The target was RNA 2',3'-cyclic phosphodiesterase from Peptoclostridium.

Target sequence: MRLFIGYFLPKRIAEYVHSIENELFGMNIKGSFTKQENLHLTFKFLGETDEATAEDTKGILSRYSKLDLRFSLDRLSWFEKRGSSVLYVDLVGDVVQLEGLVDELNEDLRAAGFEKDPRRFKAHVTIARKIRLDRISREKINGIRIEPMEFKVEAFNLINSTLTRTGPVYEIIG

Starting minibinder: DDAEDDDDDDQSLVARIAELLRQLIQRGNGQDLEQVFRFIRENGDMSLEEIVDVLEDILDEAEDYDFAEQ

A model of the two together, with the target as the first chain:
């Protein structure tokens, strides 16, 4: 199973973020936009994982099943990757607390035999990939105001990613 | 006559597939490669463009939280 640990945006928030994707599309910003039902935060990517390891991970995640982390949507931002841009919504709120919990998760996983990931965690929601940005596109993106809608992260979920010809299908399995 | 450009487009897509496979190997221990080959085998009518899309989706998922140099 191809797995990651994350949290889906609540429906109301995902609908709003999707409306921002539509606005960008209407501005002729071209790329691969994240499907509304797939909008999420990623806390840890596990990759191909066998059933025994998936069960061990569910056991670890039981310690992260009653969280009350609060965030607001902040602004659009991007980073460059492999000659194109990844567009995301930045978050404010319990970011430092979340970073601390992700550090705890990584140590729990390491103690259970997973390799420690040296990469730094940043709370965000990816909304588009394979974006070609020029000066005009960046000005358009910077001009978009994001409503500071609030939402909660209540758990770290184990999510299965299934390949399909029309993109990934995500399912909570634990 | 008019089919000449189609061959060049396929060669460009094959080269892109090879590069994406190289990146996938560089990131992992080869388990994602087996999943990709299984998927392609089970969907035997995939175009080269569809194969590129699947490979990009897999790499993007693995890199979705990667901000090490941002």
């Amino acid at each position: 199973m191809r797995l990651f640990i994350g949290y889906f945006l609540p429906k109301r928030i995902a609908e709003y973020v999707h409306s921002i994707e539509n606005e960008l599309f209407g501005m002729n910003i071209k790329g691969s936009f994240t499907k509304q039902e797939n909008l999420h935060l990623t806390f840890k990517f596990l990759g191909e994982t066998d059933e025994a390891t998936a069960e061990d991970t569910k056991g670890i995640l039981s310690r992260y099943s009653k969280l009350d982390l609060r965030f607001s949507l902040d602004r659009l931002s991007w980073f460059e990757k492999r000659g194109s841009s990844v567009l995301y919504v930045d978050l404010v709120g319990d970011v430092v607390q979340l970073e601390g919990l992700v550090d705890e998760l990584n140590e729990d996983l390491r103690a259970a035999g997973f390799e420690k990931d040296p990469r730094r965690f940043k709370a965000h929601v990816t909304i588009a990939r394979k974006i070609r940005l020029d000066r005009i596109s960046r000005e358009k993106i910077n001009g978009i105001r994001i409503e500071p809608m609030e939402f909660k992260v209540e758990a770290f979920n184990l999510i299965n990613s299934t390949l399909t010809r029309t993109g990934p299908v995500y399912e909570i399995i634990g | 006559d008019d089919a000449e450009d189609d061959d060049d487009d396929d060669q460009s897509l094959v080269a892109r597939i090879a590069e994406l496979l190289r990146q996938l190997i560089q990131r992992g221990n080869g388990q994602d490669l087996e999943q990709v080959f299984r998927f392609i085998r089970e969907n035997g009518d995939m175009s080269l463009e569809e194969i590129v899309d699947v490979l990009e989706d897999i790499l993007d998922e693995a890199e979705d939280y990667d901000f090490a140099e941002q």

All complexes were modelled, and every binding outcome was predicted from them rather than measured.

The first design carried E69D, at a binder loop position with no lasting target contact. Predicted binding was essentially unchanged, and the starting design remained the reference, the best design so far. The aspartate also made no stable contact, which probably explained why shortening the side chain mattered little.

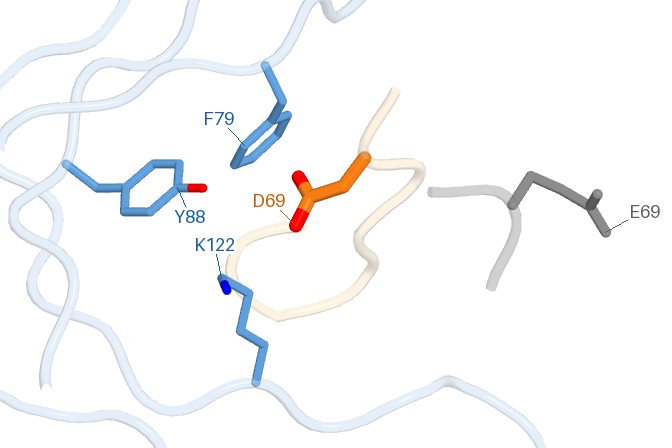
E69D with target F79, Y88 and K122, the old binder overlaid on the new pose (old side chain gray, new orange, target residues blue). Dashes in these pictures mark polar contacts in a single prediction; the discussion ignores those that don't recur across predictions.

The next design combined Q35R in helix 2 with D53N in helix 3. Binder Q35 had rested against target R2 and L163, while D53 only grazed target K130. Predicted affinity increased, and this became the reference. R35 kept the packing and added a salt bridge to target E48, whereas N53 had no steady partner. The bridge was a plausible cause, although this design did not separate the mutations.

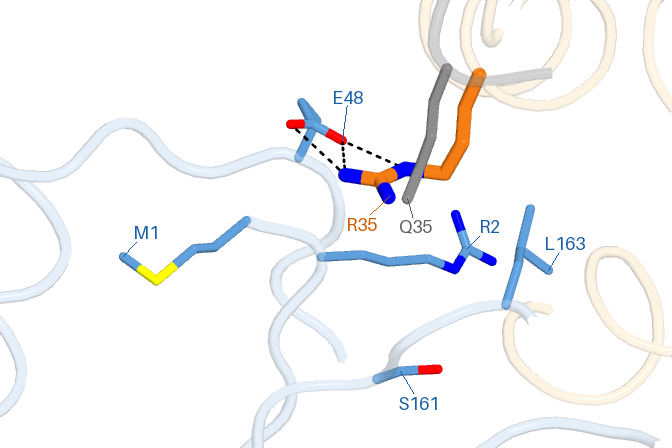
Q35R with target M1, R2, E48, S161 and L163.

E56D shortened a helix 3 residue that had no persistent target contact in the reference. It was predicted to be tolerated, without benefit, and was not kept. D56 formed salt bridges with target R82 and K130, but binder D45 lost its bridge to target R165, perhaps cancelling the gain.

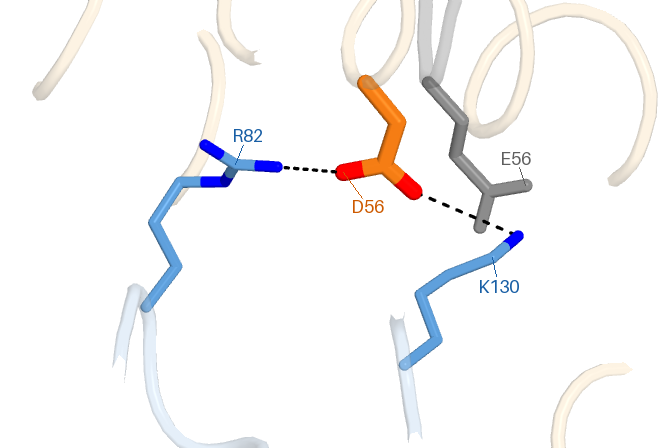
E56D beside target R82 and K130.

L20R replaced a helix 1 leucine that did not consistently reach the target. The design ranked higher and became the reference. R20 lay against target R82, and binder Y65 regained contact with target F45. The added packing may have outweighed repulsion between the arginines, but the contacts offered no clear explanation.

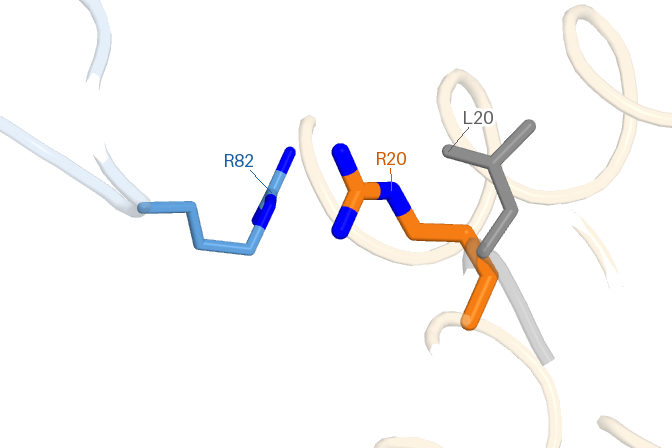
L20R beside target R82.

Q23I in helix 1, N43D in a loop and L59R in helix 3 came together. Binder Q23 and L59 had brushed target R82, and N43 had leaned on target R165. Predicted binding was far weaker, so the reference stayed. D43 formed a salt bridge with R165, but I23 had no stable contact, and R59 brought positive charge close to R82. Repulsion or the loss of a leucine supporting the binder's fold could have been responsible.

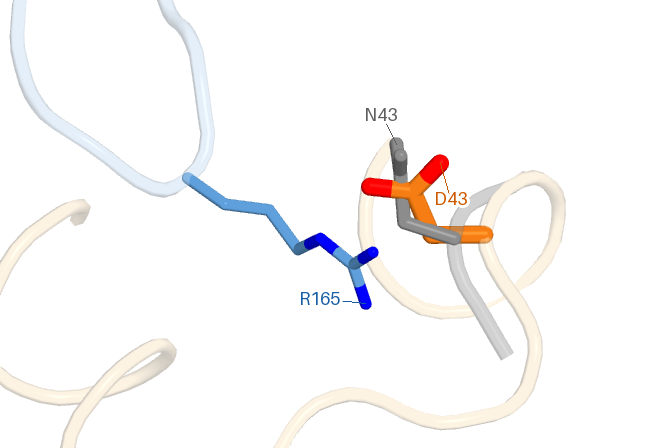
N43D beside target R165.

Another design joined E63D in helix 3 to D66Y and F67L in the following loop. On the target, E63 had engaged K81 and R82, D66 had paired with R119, and F67 had nestled among F79, Y88, K122 and H124. The set was predicted to boost binding and was carried forward. D63 made salt bridges to both K81 and R82, Y66 packed against and hydrogen-bonded to R119, and L67 kept the phenylalanine's partners. Better charge pairing may have helped, but no single mutation could be credited.

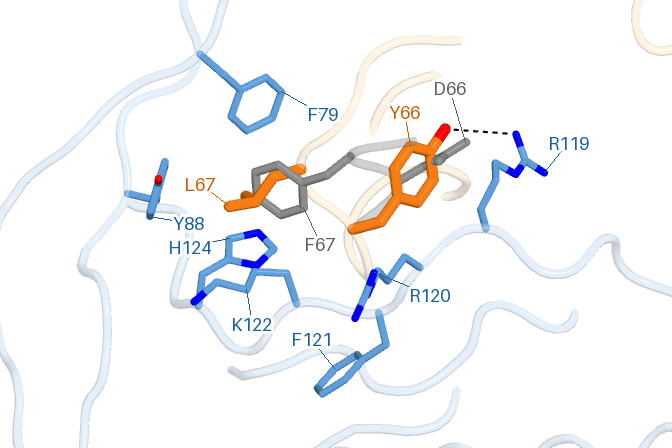
F67L and D66Y with target F79, Y88, R119, R120, F121, K122 and H124.

E50V and A62E both altered helix 3, where E50 had formed a salt bridge with target R165 and A62 had touched target F45. Predicted affinity decreased sharply, and the pair was dropped. V50 touched R165 without pairing with its charge. E62 gained a bridge to target R119 but sat against F45 and near the target's acidic D117. Either the lost bridge or the awkwardly placed carboxylate might have been costly.

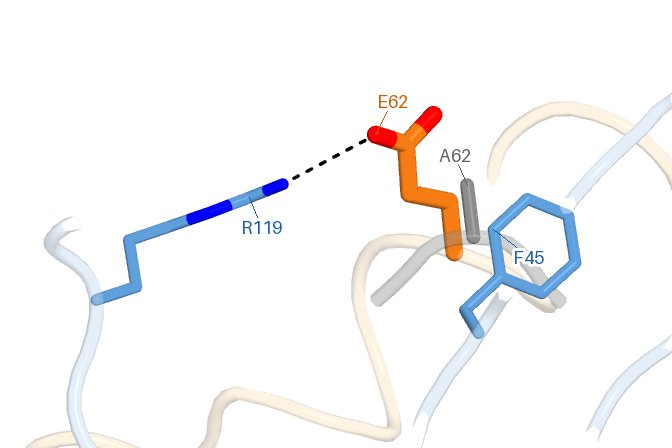
A62E with target F45 and R119.

E4F changed a residue in the binder's N-terminal loop that lacked a steady target partner. The design ranked about level with the reference and was not adopted. F4 found no partner either, suggesting that this position lay outside the interface.

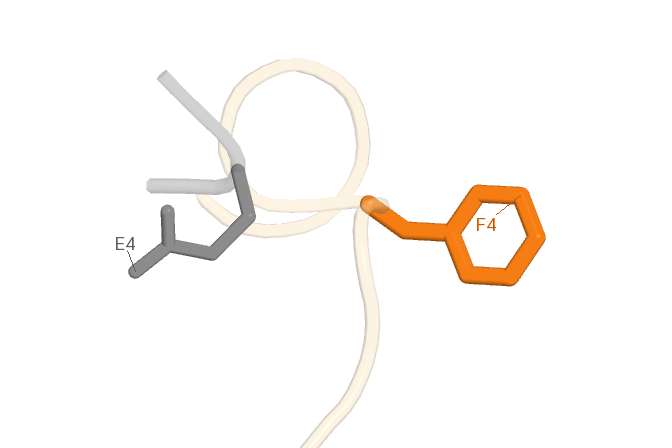
E4F, with the old binder overlaid on the new pose and no target residue near enough to draw.

R35A was then paired with D64E in helix 3. Binder R35 had contacted target R2 and E48, while D64 had touched target T42, made a backbone hydrogen bond to H124 and paired with R129. The combination was predicted to be severely damaging and was discarded. A35 lost the E48 bridge. E64 kept T42 and R129 but exchanged the H124 bond for one to target T126. Both losses may have contributed.

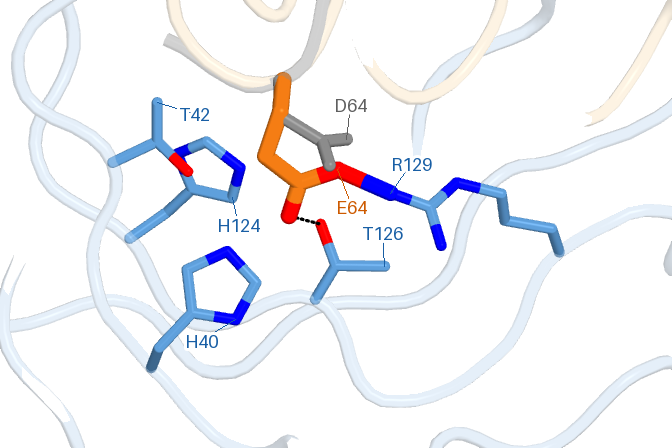
D64E with target H40, T42, H124, T126 and R129.

Y65P replaced a binder loop tyrosine that had packed against target T42, F43, F45, R119 and F121. Predicted binding was stronger, making this the reference. P65 sat against target T42, F43 and K44 and preserved the backbone hydrogen bond with K122, while binder A62 and D63 gained interactions with target R119. Proline restricts backbone motion, so it may have held the loop in a suitable shape.

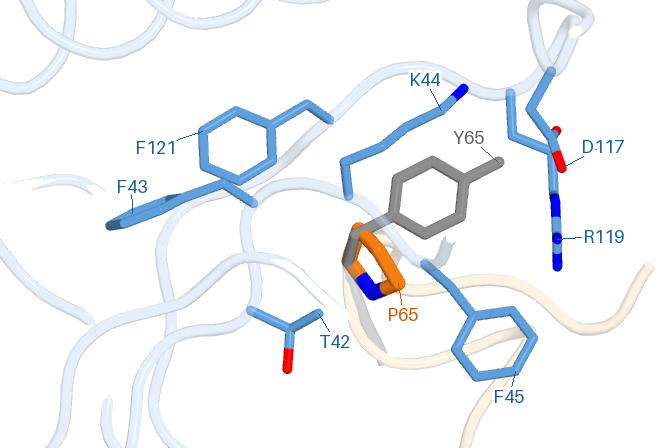
Y65P with target T42, F43, K44, F45, D117, R119 and F121.

V54Y enlarged a helix 3 residue that had rested on target L163. The design ranked lower and was set aside. Y54 still touched L163, but binder R35 and F39 no longer did, and I58 lost its packing against target R2. The bulky ring probably crowded its neighbours.

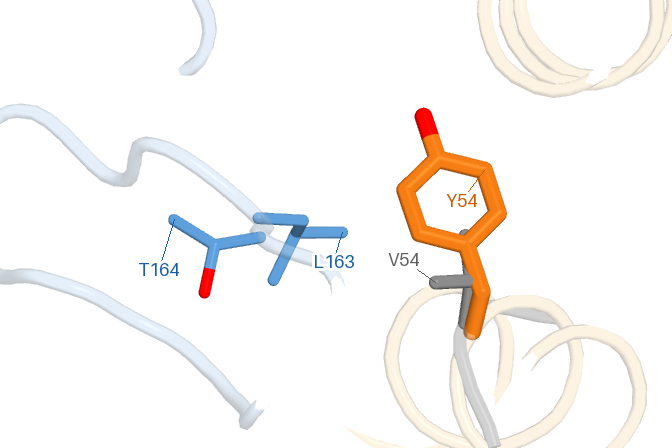
V54Y beside target L163 and T164.

E56Y and D57L in helix 3 were combined with the loop mutation E69Y. In the current reference, E56 paired with target K130, D57 skimmed target G167 and P168, and E69 contacted target K81 and the R82 backbone. The trio was predicted to diminish binding greatly and was not retained. Y56 packed against target S84 and K130, L57 against P168, and Y69 against K122. These contacts apparently could not compensate for removing acidic groups from beside a basic surface.

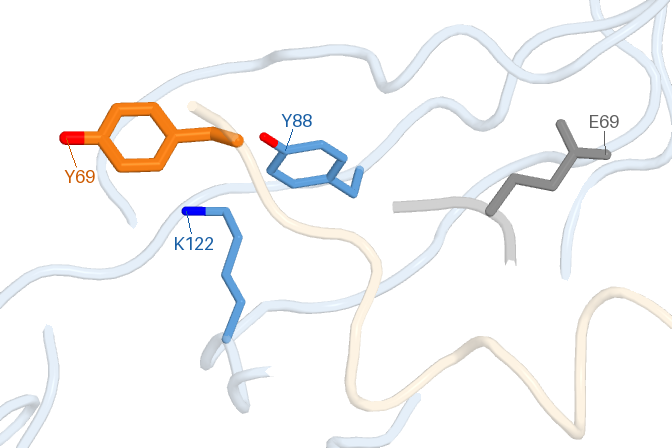
E69Y with target Y88 and K122, the old binder overlaid on the new pose.

I58A trimmed a helix 3 side chain that had lain against target R2 and L163. Predicted affinity decreased, so isoleucine stayed. A58 retained the backbone hydrogen bond to R2 but lost the packing, suggesting that hydrophobic bulk mattered here.

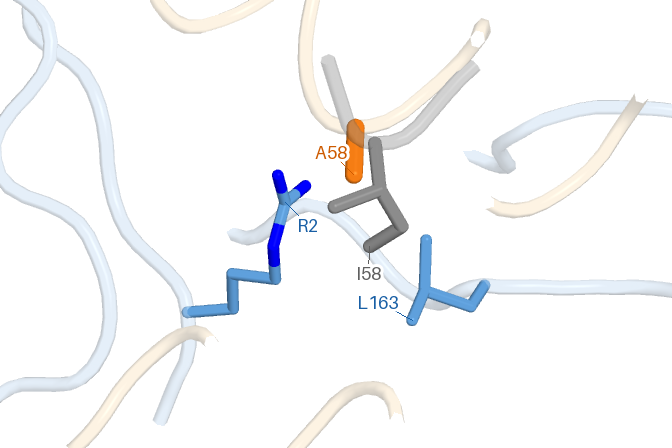
I58A with target R2 and L163.

R35A was also made alone, removing the arginine that packed against target R2 and L163 and paired with E48. Predicted binding was weaker, and the reference held. Alanine merely touched E48. This supported a role for the arginine's reach and charge, in keeping with the earlier gain from the design containing Q35R.

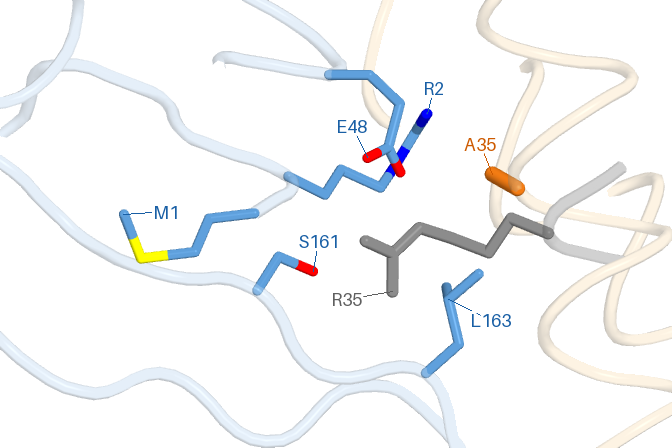
R35A with target M1, R2, E48, S161 and L163.

F39Y added a hydroxyl to a helix 2 ring that had covered target L163, T164 and R165. The design ranked far lower and was rejected. Y39 kept L163 and T164 but hydrogen-bonded to the R165 backbone instead of packing on that residue, and binder N43 also lost R165. Accommodating the hydroxyl may have shifted the ring, though the contacts did not fully explain so large a drop.

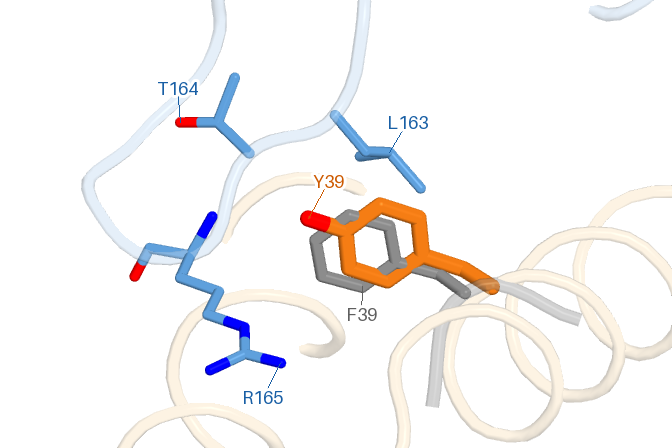
F39Y with target L163, T164 and R165.

The best design overall was the one that introduced Y65P, and it also carried L20R, Q35R, D53N, E63D, D66Y and F67L. It ranked far above the start, with a confidently predicted interface.

Final sequence: DDAEDDDDDDQSLVARIAERLRQLIQRGNGQDLERVFRFIRENGDMSLEEIVNVLEDILDEADDPYLAEQ

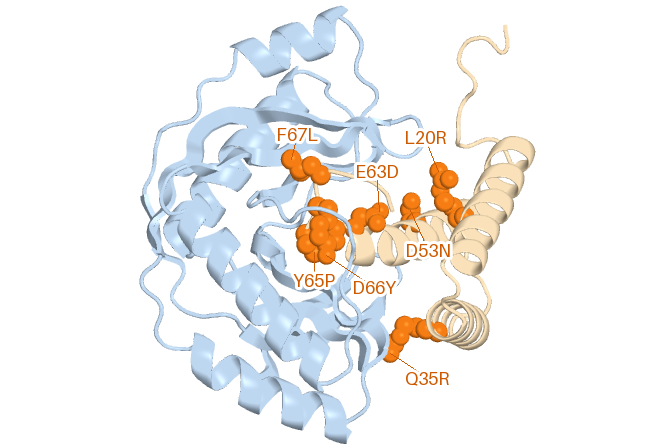
The final complex, with the target pale blue, the binder pale orange and side chains that differ from the start as orange spheres.

The predictions favored an acidic binder face against this largely basic site. Binder D32 and E61 paired with target R2, D45 and E50 with R165, and E56 with K130, while binder D60, D63 and D64 shared target K81, R82, R119 and R129. Most of these pairings were not tested individually. Around target L163, the preferred binder residues were closely fitting hydrophobes, F39, V54 and I58, with a long, positive R35 reaching target E48. The binder's C-terminal loop did best with proline at 65, alongside aromatic Y66 and hydrophobic L67, which entered only as part of a set. Arginine was also preferred to leucine at binder position 20.

The predictions argued against alanine at binder positions 35 and 58 and tyrosine at 39 and 54. They also disfavored combinations that removed interface acids, lengthened D64 or put charge at 59 or 62, even when new contacts appeared.